The binder covers an exposed strand edge on a PRC-barrel domain-containing protein from Brachybacterium, together with a short helix and a histidine-bearing loop nearby.

Target sequence: MTRRIPAPQHVLELSGATVHGSDGEHVGRVRDIYLHDATGELAAITVSVGRLRGRTVLLPAVAIAPGALTELFDTPSQALTLVVDAAAARAGAAPPDTAHADPQTLRMAARALGIEDAPV

Starting design, a 64-residue minibinder: HVEILYRERLVPPAPPGVHIEIFILVVRYKGRIYLFIIGPVRDKNGSWLKVRVREVRSVEEALQ

Predicted structure:
């Protein structure tokens, strides 16, 4: 499954991208990008939800719709689509206080979105 | 292709068992200037690279 960030310029395109739920509703914009150190694969993103008093949610890579990264990289103005609706995404787990995106943190973030059987 | 305009490495205090570094890079790419904040994080459970990027108008803006 295509969860890899194949080129450095794609980090730039993902950063600040608009995020939509599976229902097409707005979630927020990408803030942080977590990459697995050994592989460069996308582990997670954080998304700023709301405006001035918004919060940040942790979305593991499995929450991103299949092919959505490729579509974004082909058309950078395109929104990044999730496999959960926007309400579920906004209710997602907060990022950890540290910059840790260890496997248990990612599994709990996926479970908060209702994604228990997805790989990684 | 990428021109590095500014580079800095910081090692902030971290909890026991955790190693954190912060690399601040300001680069020019395709005529635009970007601030990269890259934080390798390592602990007993694994190793990650946290990246945040934003476009800035200058190195001065990046460092404010």
């Amino acid at each position: 499954m295509t969860r890899r960030i194949p080129a450095p310029q794609h980090v730039l395109e993902l950063s600040g991208a608009t995020v939509h739920g599976s229902d097409g509703e707005h979630v927020g914009r990408v803030r942080d990008i977590y990459l697995h150190d050994a592989t460069g694969e996308l582990a997670a993103i954080t998304v700023s939800v709301g405006r001035l008093r918004g919060r940040t949610v942790l979305l593991p890579a499995v929450a991103i719709a299949p092919g959505a990264l490729t579509e974004l990289f082909d058309t950078p103005s395109q929104a990044l689509t999730l496999v959960v609706d926007a309400a579920a995404a906004r209710a997602g787990a907060a990022p950890p206080d540290t910059a840790h995106a260890d496997p248990q943190t990612l599994r709990m973030a996926a479970r908060a979105l209702g994604i228990e059987d997805a790989p990684v | 292709h990428v021109e590095i305009l500014y580079r800095e490495r910081l090692v902030p205090p971290a909890p026991p068992g955790v190693h954190i570094e912060i690399f601040i890079l300001v680069v020019r790419y395709k005529g635009r200037i970007y601030l990269f904040i890259i934080g390798p994080v390592r602990d007993k459970n694994g190793s990650w690279l946290k990246v945040r990027v934003r476009e800035v108008r200058s190195v001065e803006e990046a460092l404010q």

The binder's fourth strand pairs with the target backbone at I33, L35 and D37. Binder side chains also cover target Q9 and L12 on the helix and reach the loop around target H100.

Structures and outcomes are computed, not measured, with each effect taken from a comparison of how the predicted interfaces rate. Every candidate is built on, and compared with, the best design so far, called the reference. Replacements are always in the binder.

## Candidate 1: positions 41 and 52

The replacements are V to Y at position 41, in the third strand, and R to E at position 52, in the fourth. V41 rests against target A99 and H100, while R52 lies along target R31 and forms a salt bridge with target D32. The pair is disfavored by the calculation. No reliable pose emerges, so the cause is uncertain, although a glutamate could be repelled by target D32.

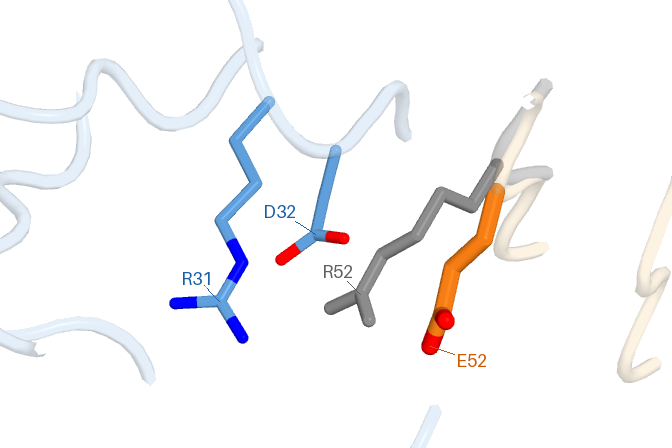
R to E at position 52 beside target R31 and D32, with the old side chain in gray, the new one in orange and target residues in blue. The close-ups each come from a single predicted structure, whose polar contacts are dashed; the discussion ignores those that don't recur across predictions.

## Candidate 2: position 51

V to I at position 51 alters a fourth-strand residue that shares a backbone hydrogen bond with target I33. The result is a predicted gain, and this candidate becomes the reference. Isoleucine keeps the bond and also reaches target L35, so its extra carbon probably improves nonpolar packing beside the paired strands.

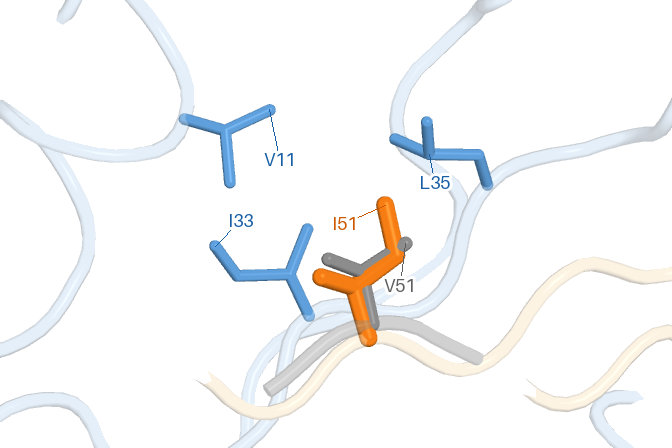
V to I at position 51, with target V11, I33 and L35.

## Candidate 3: positions 18 and 49

V to D at position 18 accompanies L to A at position 49. V18, in a binder loop, touches target H100, and L49 pairs its backbone with target L35. This candidate comes out behind in the prediction.

A49 keeps the pairing and adds a backbone hydrogen bond to target D37, but D18 finds no lasting partner. The binder shifts, gaining contacts around the target helix while its V41 leaves target A99 and H100. Removing nonpolar side chains may loosen the hold on that loop, though neither replacement is tested alone.

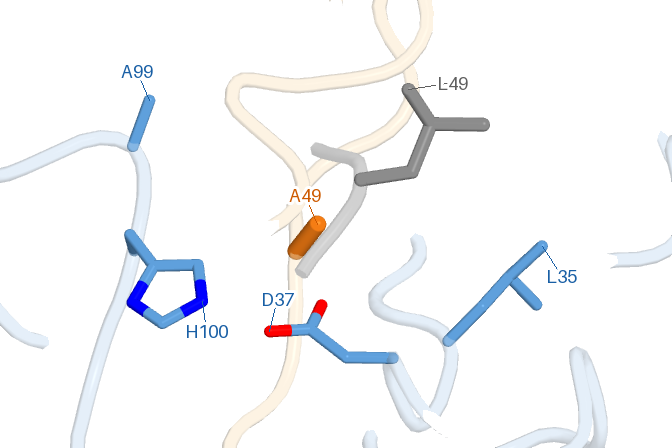
L to A at position 49, with target L35, D37, A99 and H100.

## Candidate 4: positions 29 and 49

Here Y to V at position 29 joins L to F at position 49. Y29, in the second strand, covers target Q9 and L12, and L49 pairs with target L35. A large predicted loss follows, and the binder cannot be placed with confidence. Valine may be too short to cover the helix, or phenylalanine may crowd the paired strands.

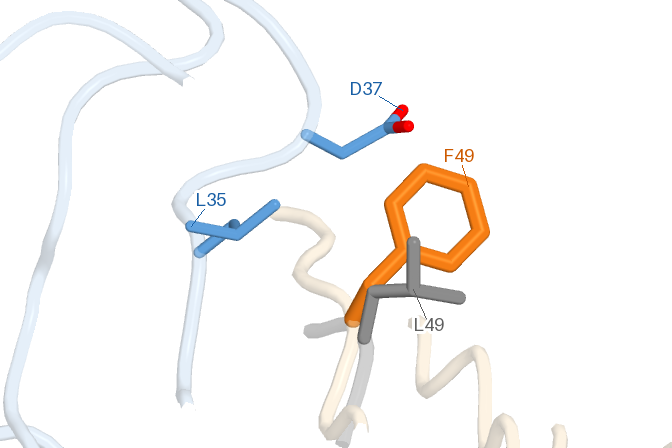
L to F at position 49, near target L35 and D37.

## Candidate 5: position 41

V to Y at position 41 now appears alone, at the site touching target A99 and H100. The prediction is essentially unchanged, and the reference keeps valine. Tyrosine meets the same residues, suggesting room for a ring but little benefit from it here. This points to E52 as the likelier problem in candidate 1.

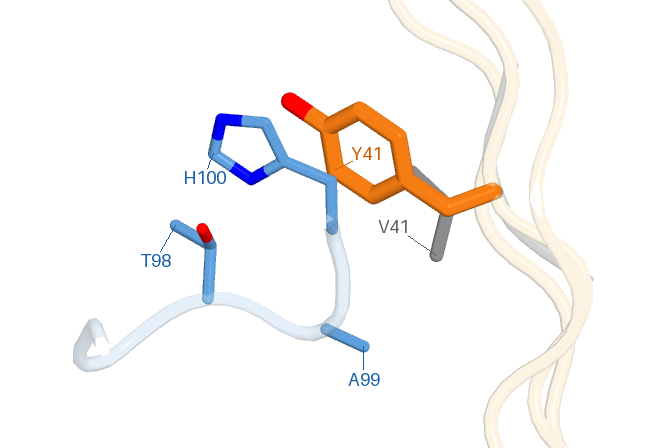
V to Y at position 41, with target T98, A99 and H100.

## Candidate 6: positions 36 and 47

F to D at position 36 is combined with S to T at position 47. F36, in the third strand, leans on target L12, while S47, in the fourth, touches target D37 and pairs with its backbone. The calculation strongly disfavors the combination and yields no dependable pose. Placing a carboxylate against leucine is a plausible cost, but threonine's added branch could also contribute.

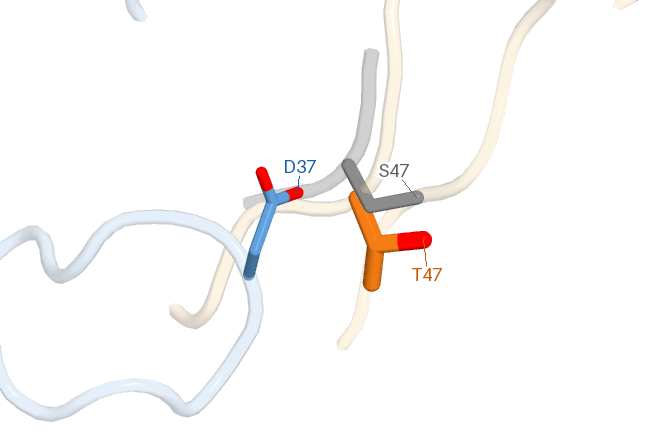
S to T at position 47, beside target D37.

## Candidate 7: position 50

K to I at position 50 replaces a fourth-strand lysine lying across target D32, Y34 and A99. The outcome is a predicted loss. Isoleucine retains target Y34 and A99 but misses D32, and binder V41 also loses target A99. Lysine probably suits the site because its long carbon chain packs while carrying a positive charge toward the aspartate.

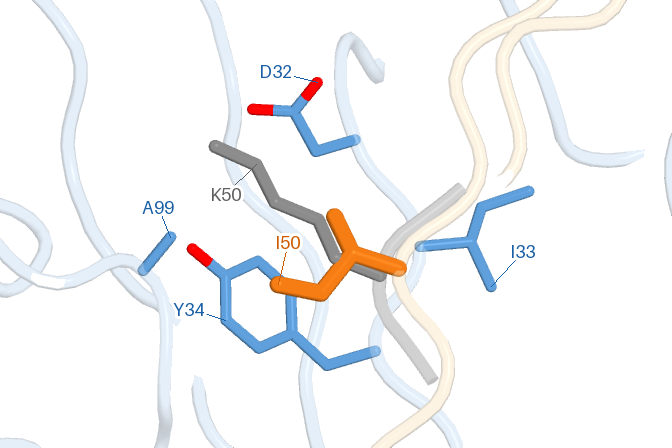
K to I at position 50, with target D32, I33, Y34 and A99.

## Candidate 8: positions 18 and 51

This candidate carries V to N at position 18 and I to L at position 51. V18 contacts target H100, and I51 pairs with target I33 while touching L35. It comes out far behind in the prediction, without a trustworthy pose to inspect. Leucine lacks the strand-favoring beta branch of valine and isoleucine, and asparagine makes a nonpolar contact site polar. Either could matter.

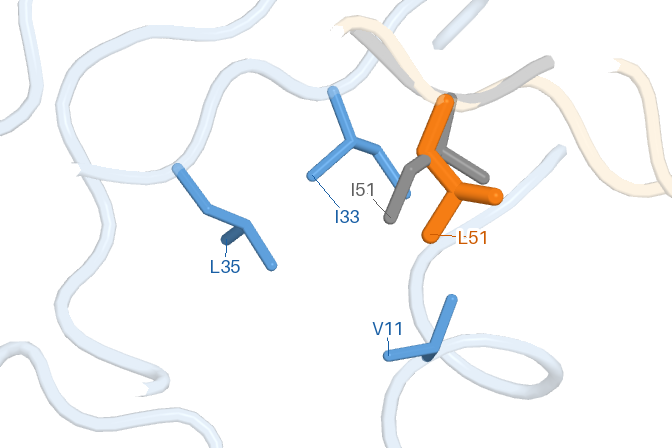
I to L at position 51, with target V11, I33 and L35.

## Candidate 9: position 52

R to Y at position 52 removes an arginine that bridges to target D32 but also sits against the like-charged target R31. The candidate is about level with the reference and is not carried forward. Tyrosine lies against target R31, and binder K50 now approaches that positive charge. Losing an attraction and a repulsion at position 52 may roughly cancel, so the salt bridge appears dispensable.

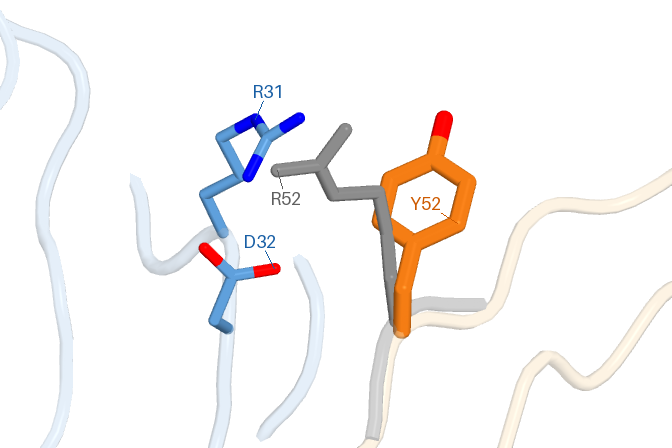
R to Y at position 52, beside target R31 and D32.

## Candidate 10: positions 36 and 40

The third strand receives F to V at position 36 and P to R at position 40. F36 rests on target L12, whereas P40 has no consistent target contact. The predicted gain is large, making this the new reference.

R40 forms a salt bridge with target D37. V36 only grazes target L12, but binder V27 now touches that leucine, binder V2 meets target Q9, and binder Y29 hydrogen-bonds to target E13. A backbone hydrogen bond from binder V53 to target S15 is lost. The new charge pair and the resettling on the helix may both help, and their shares cannot be separated.

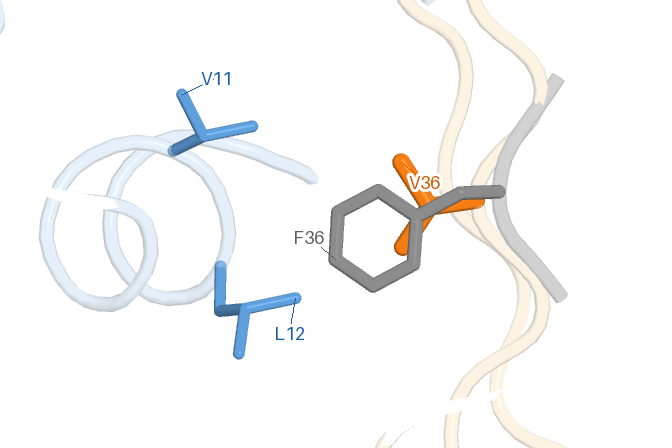
F to V at position 36, near target V11 and L12.

## Candidate 11: positions 49 and 50

L to P at position 49 comes with K to R at position 50. In the reference, L49 pairs with target L35 and touches both L35 and D37, while K50 spans target D32, Y34 and A99. The calculation disfavors this candidate.

R50 keeps the lysine's partners, and P49 retains a backbone bond to target L35 but no longer packs against it. New hydrogen bonds, from binder D43 to target H100 and binder W48 to target H36, do not make up the difference. Proline's poor fit to strand geometry is a possible cause.

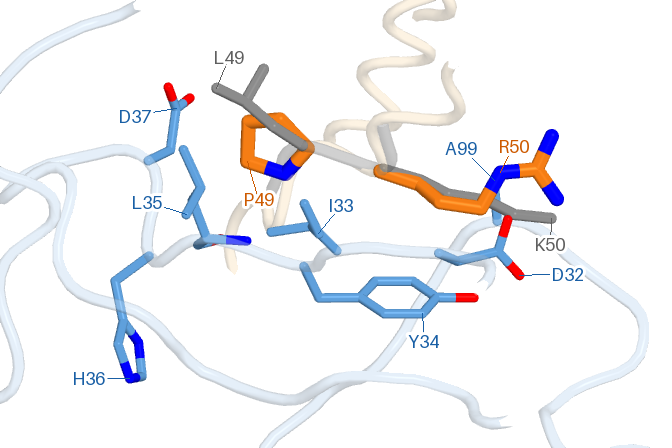
L to P at position 49 and K to R at position 50, along target D32 to D37 and A99.

## Candidate 12: positions 41 and 48

V to Y at position 41 is paired with W to Q at position 48, in the fourth strand. V41 touches target A99 and H100, and W48 lies on target H100, A101 and D102. The pair comes out ahead in the prediction, and both replacements enter the reference.

Y41 keeps only target H100. Q48 fits against target Y34, H100 and A101 and hydrogen-bonds to the A101 backbone, so a slim polar side chain may suit this junction of strand and loop. The neutral result for Y41 in candidate 5 hints that glutamine matters more, but that comparison uses a different reference.

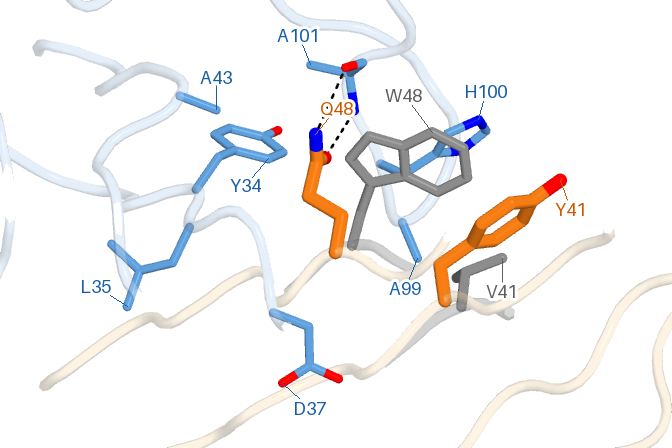
V to Y at position 41 and W to Q at position 48, with target residues including Y34, A99, H100 and A101.

## Candidate 13: positions 41 and 48

The same sites take Y to L at position 41 and Q to I at position 48. Both outgoing residues touch target H100, and Q48 also engages target Y34 and A101. The calculation finds little difference, so the reference stands.

Both new residues contact target H100, and I48 trades target Y34 and A101 for H36. Added contacts elsewhere, including a hydrogen bond from binder D43 to target H100, may offset the loss of glutamine's bond.

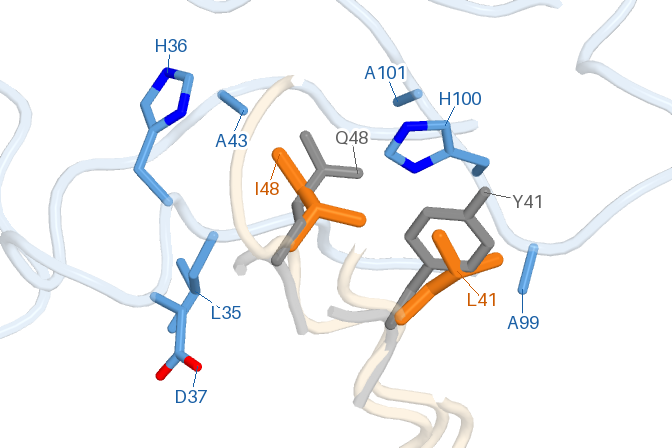
Y to L at position 41 and Q to I at position 48, with target residues including H36, H100 and A101.

## Candidate 14: positions 40 and 51

The replacements are R to E at position 40 and I to E at position 51. R40 bridges to target D37, while I51 sits against target V11 and L35 and pairs with I33. The prediction shows a large loss. E40 puts a negative charge near target D37, and E51 keeps its backbone bond and target V11 but loses L35. Repulsion and a charge in a nonpolar site are both plausible penalties.

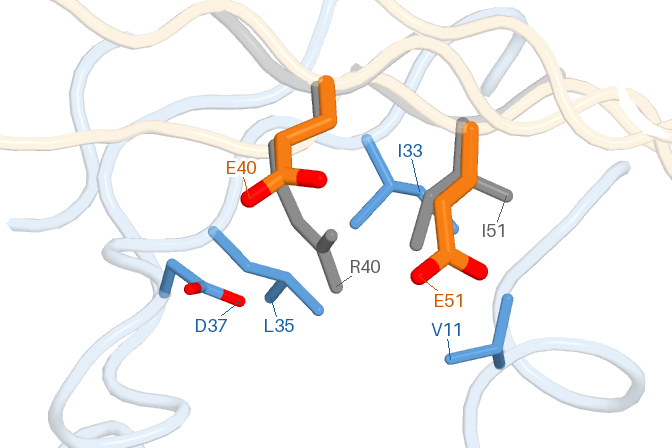
R to E at position 40 and I to E at position 51, with target V11, I33, L35 and D37.

## Candidate 15: positions 48 and 52

Q to R at position 48 accompanies R to Q at position 52. Q48 contacts target Y34, H100 and A101, and R52 contacts target R31 and D32. This combination falls behind in the prediction.

R48 still bonds to the target A101 backbone, but packs against target P103 in place of its former partners. Q52 hydrogen-bonds to target D32 and leaves R31. Reduced packing at either site could explain the result.

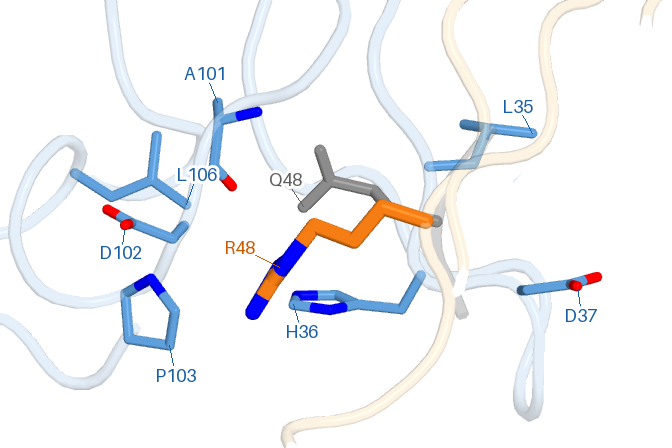
Q to R at position 48, with target residues including A101, D102 and P103.

## Candidate 16: positions 40 and 49

R to E at position 40 is combined with L to H at position 49. Both outgoing residues contact target D37, the arginine through its salt bridge, and L49 also pairs with target L35. The candidate is heavily disfavored by the calculation.

H49 preserves the pairing and adds hydrogen bonds to target D37, while binder Q48 moves from target Y34 to L35. E40 again faces the like charge of target D37. That repulsion is a likely cause shared with candidate 14, although neither candidate isolates it.

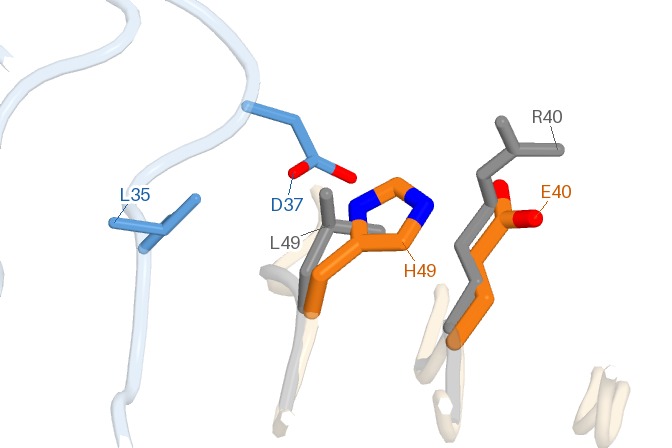
R to E at position 40 and L to H at position 49, near target L35 and D37.

## The resulting design

Candidate 12 is the best design overall, far ahead of the start in the prediction and with a confidently modelled interface. It carries V36, R40, Y41, Q48 and I51 as its replacements.

Final sequence: HVEILYRERLVPPAPPGVHIEIFILVVRYKGRIYLVIIGRYRDKNGSQLKIRVREVRSVEEALQ

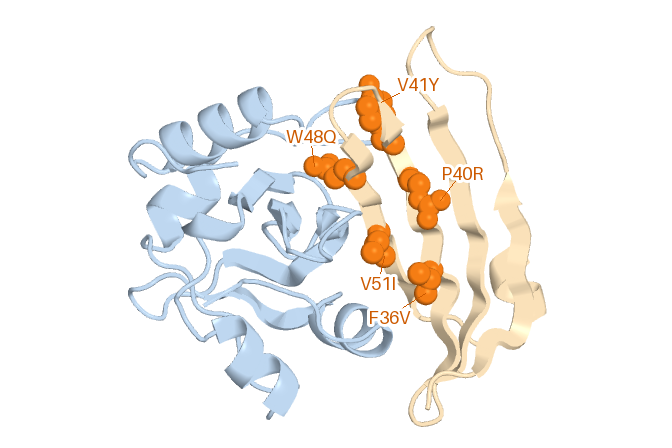
The whole final complex, with the target in pale blue, the binder in pale orange and side chains that differ from the start as orange spheres.

The predictions favor a binder strand that pairs with target I33, L35 and D37 through positions 51, 49 and 47. Along it, single replacements support isoleucine over valine at 51, against the nonpolar target V11 and L35, and lysine over isoleucine at 50, reaching target D32. Paired replacements support a positive residue at 40, opposite target D37, together with a small nonpolar one at 36. In that arrangement binder V27, Y29 and Y34 cover target L12.

Near target H100, position 41 accepts several nonpolar or aromatic side chains, and glutamine at 48 with Y41 fares about as well as isoleucine with L41. Position 52 accepts arginine or tyrosine, both of which lie against target R31.

The calculation disfavors every candidate with an acidic residue at binder position 18, 36, 40, 51 or 52, consistent with a surface of nonpolar patches flanked by aspartates. Candidates that give up binder V18, Y29, S47 or L49, or place arginine at 48, also fall behind. All of these warnings come from paired replacements, so they apply most firmly to the combinations tested.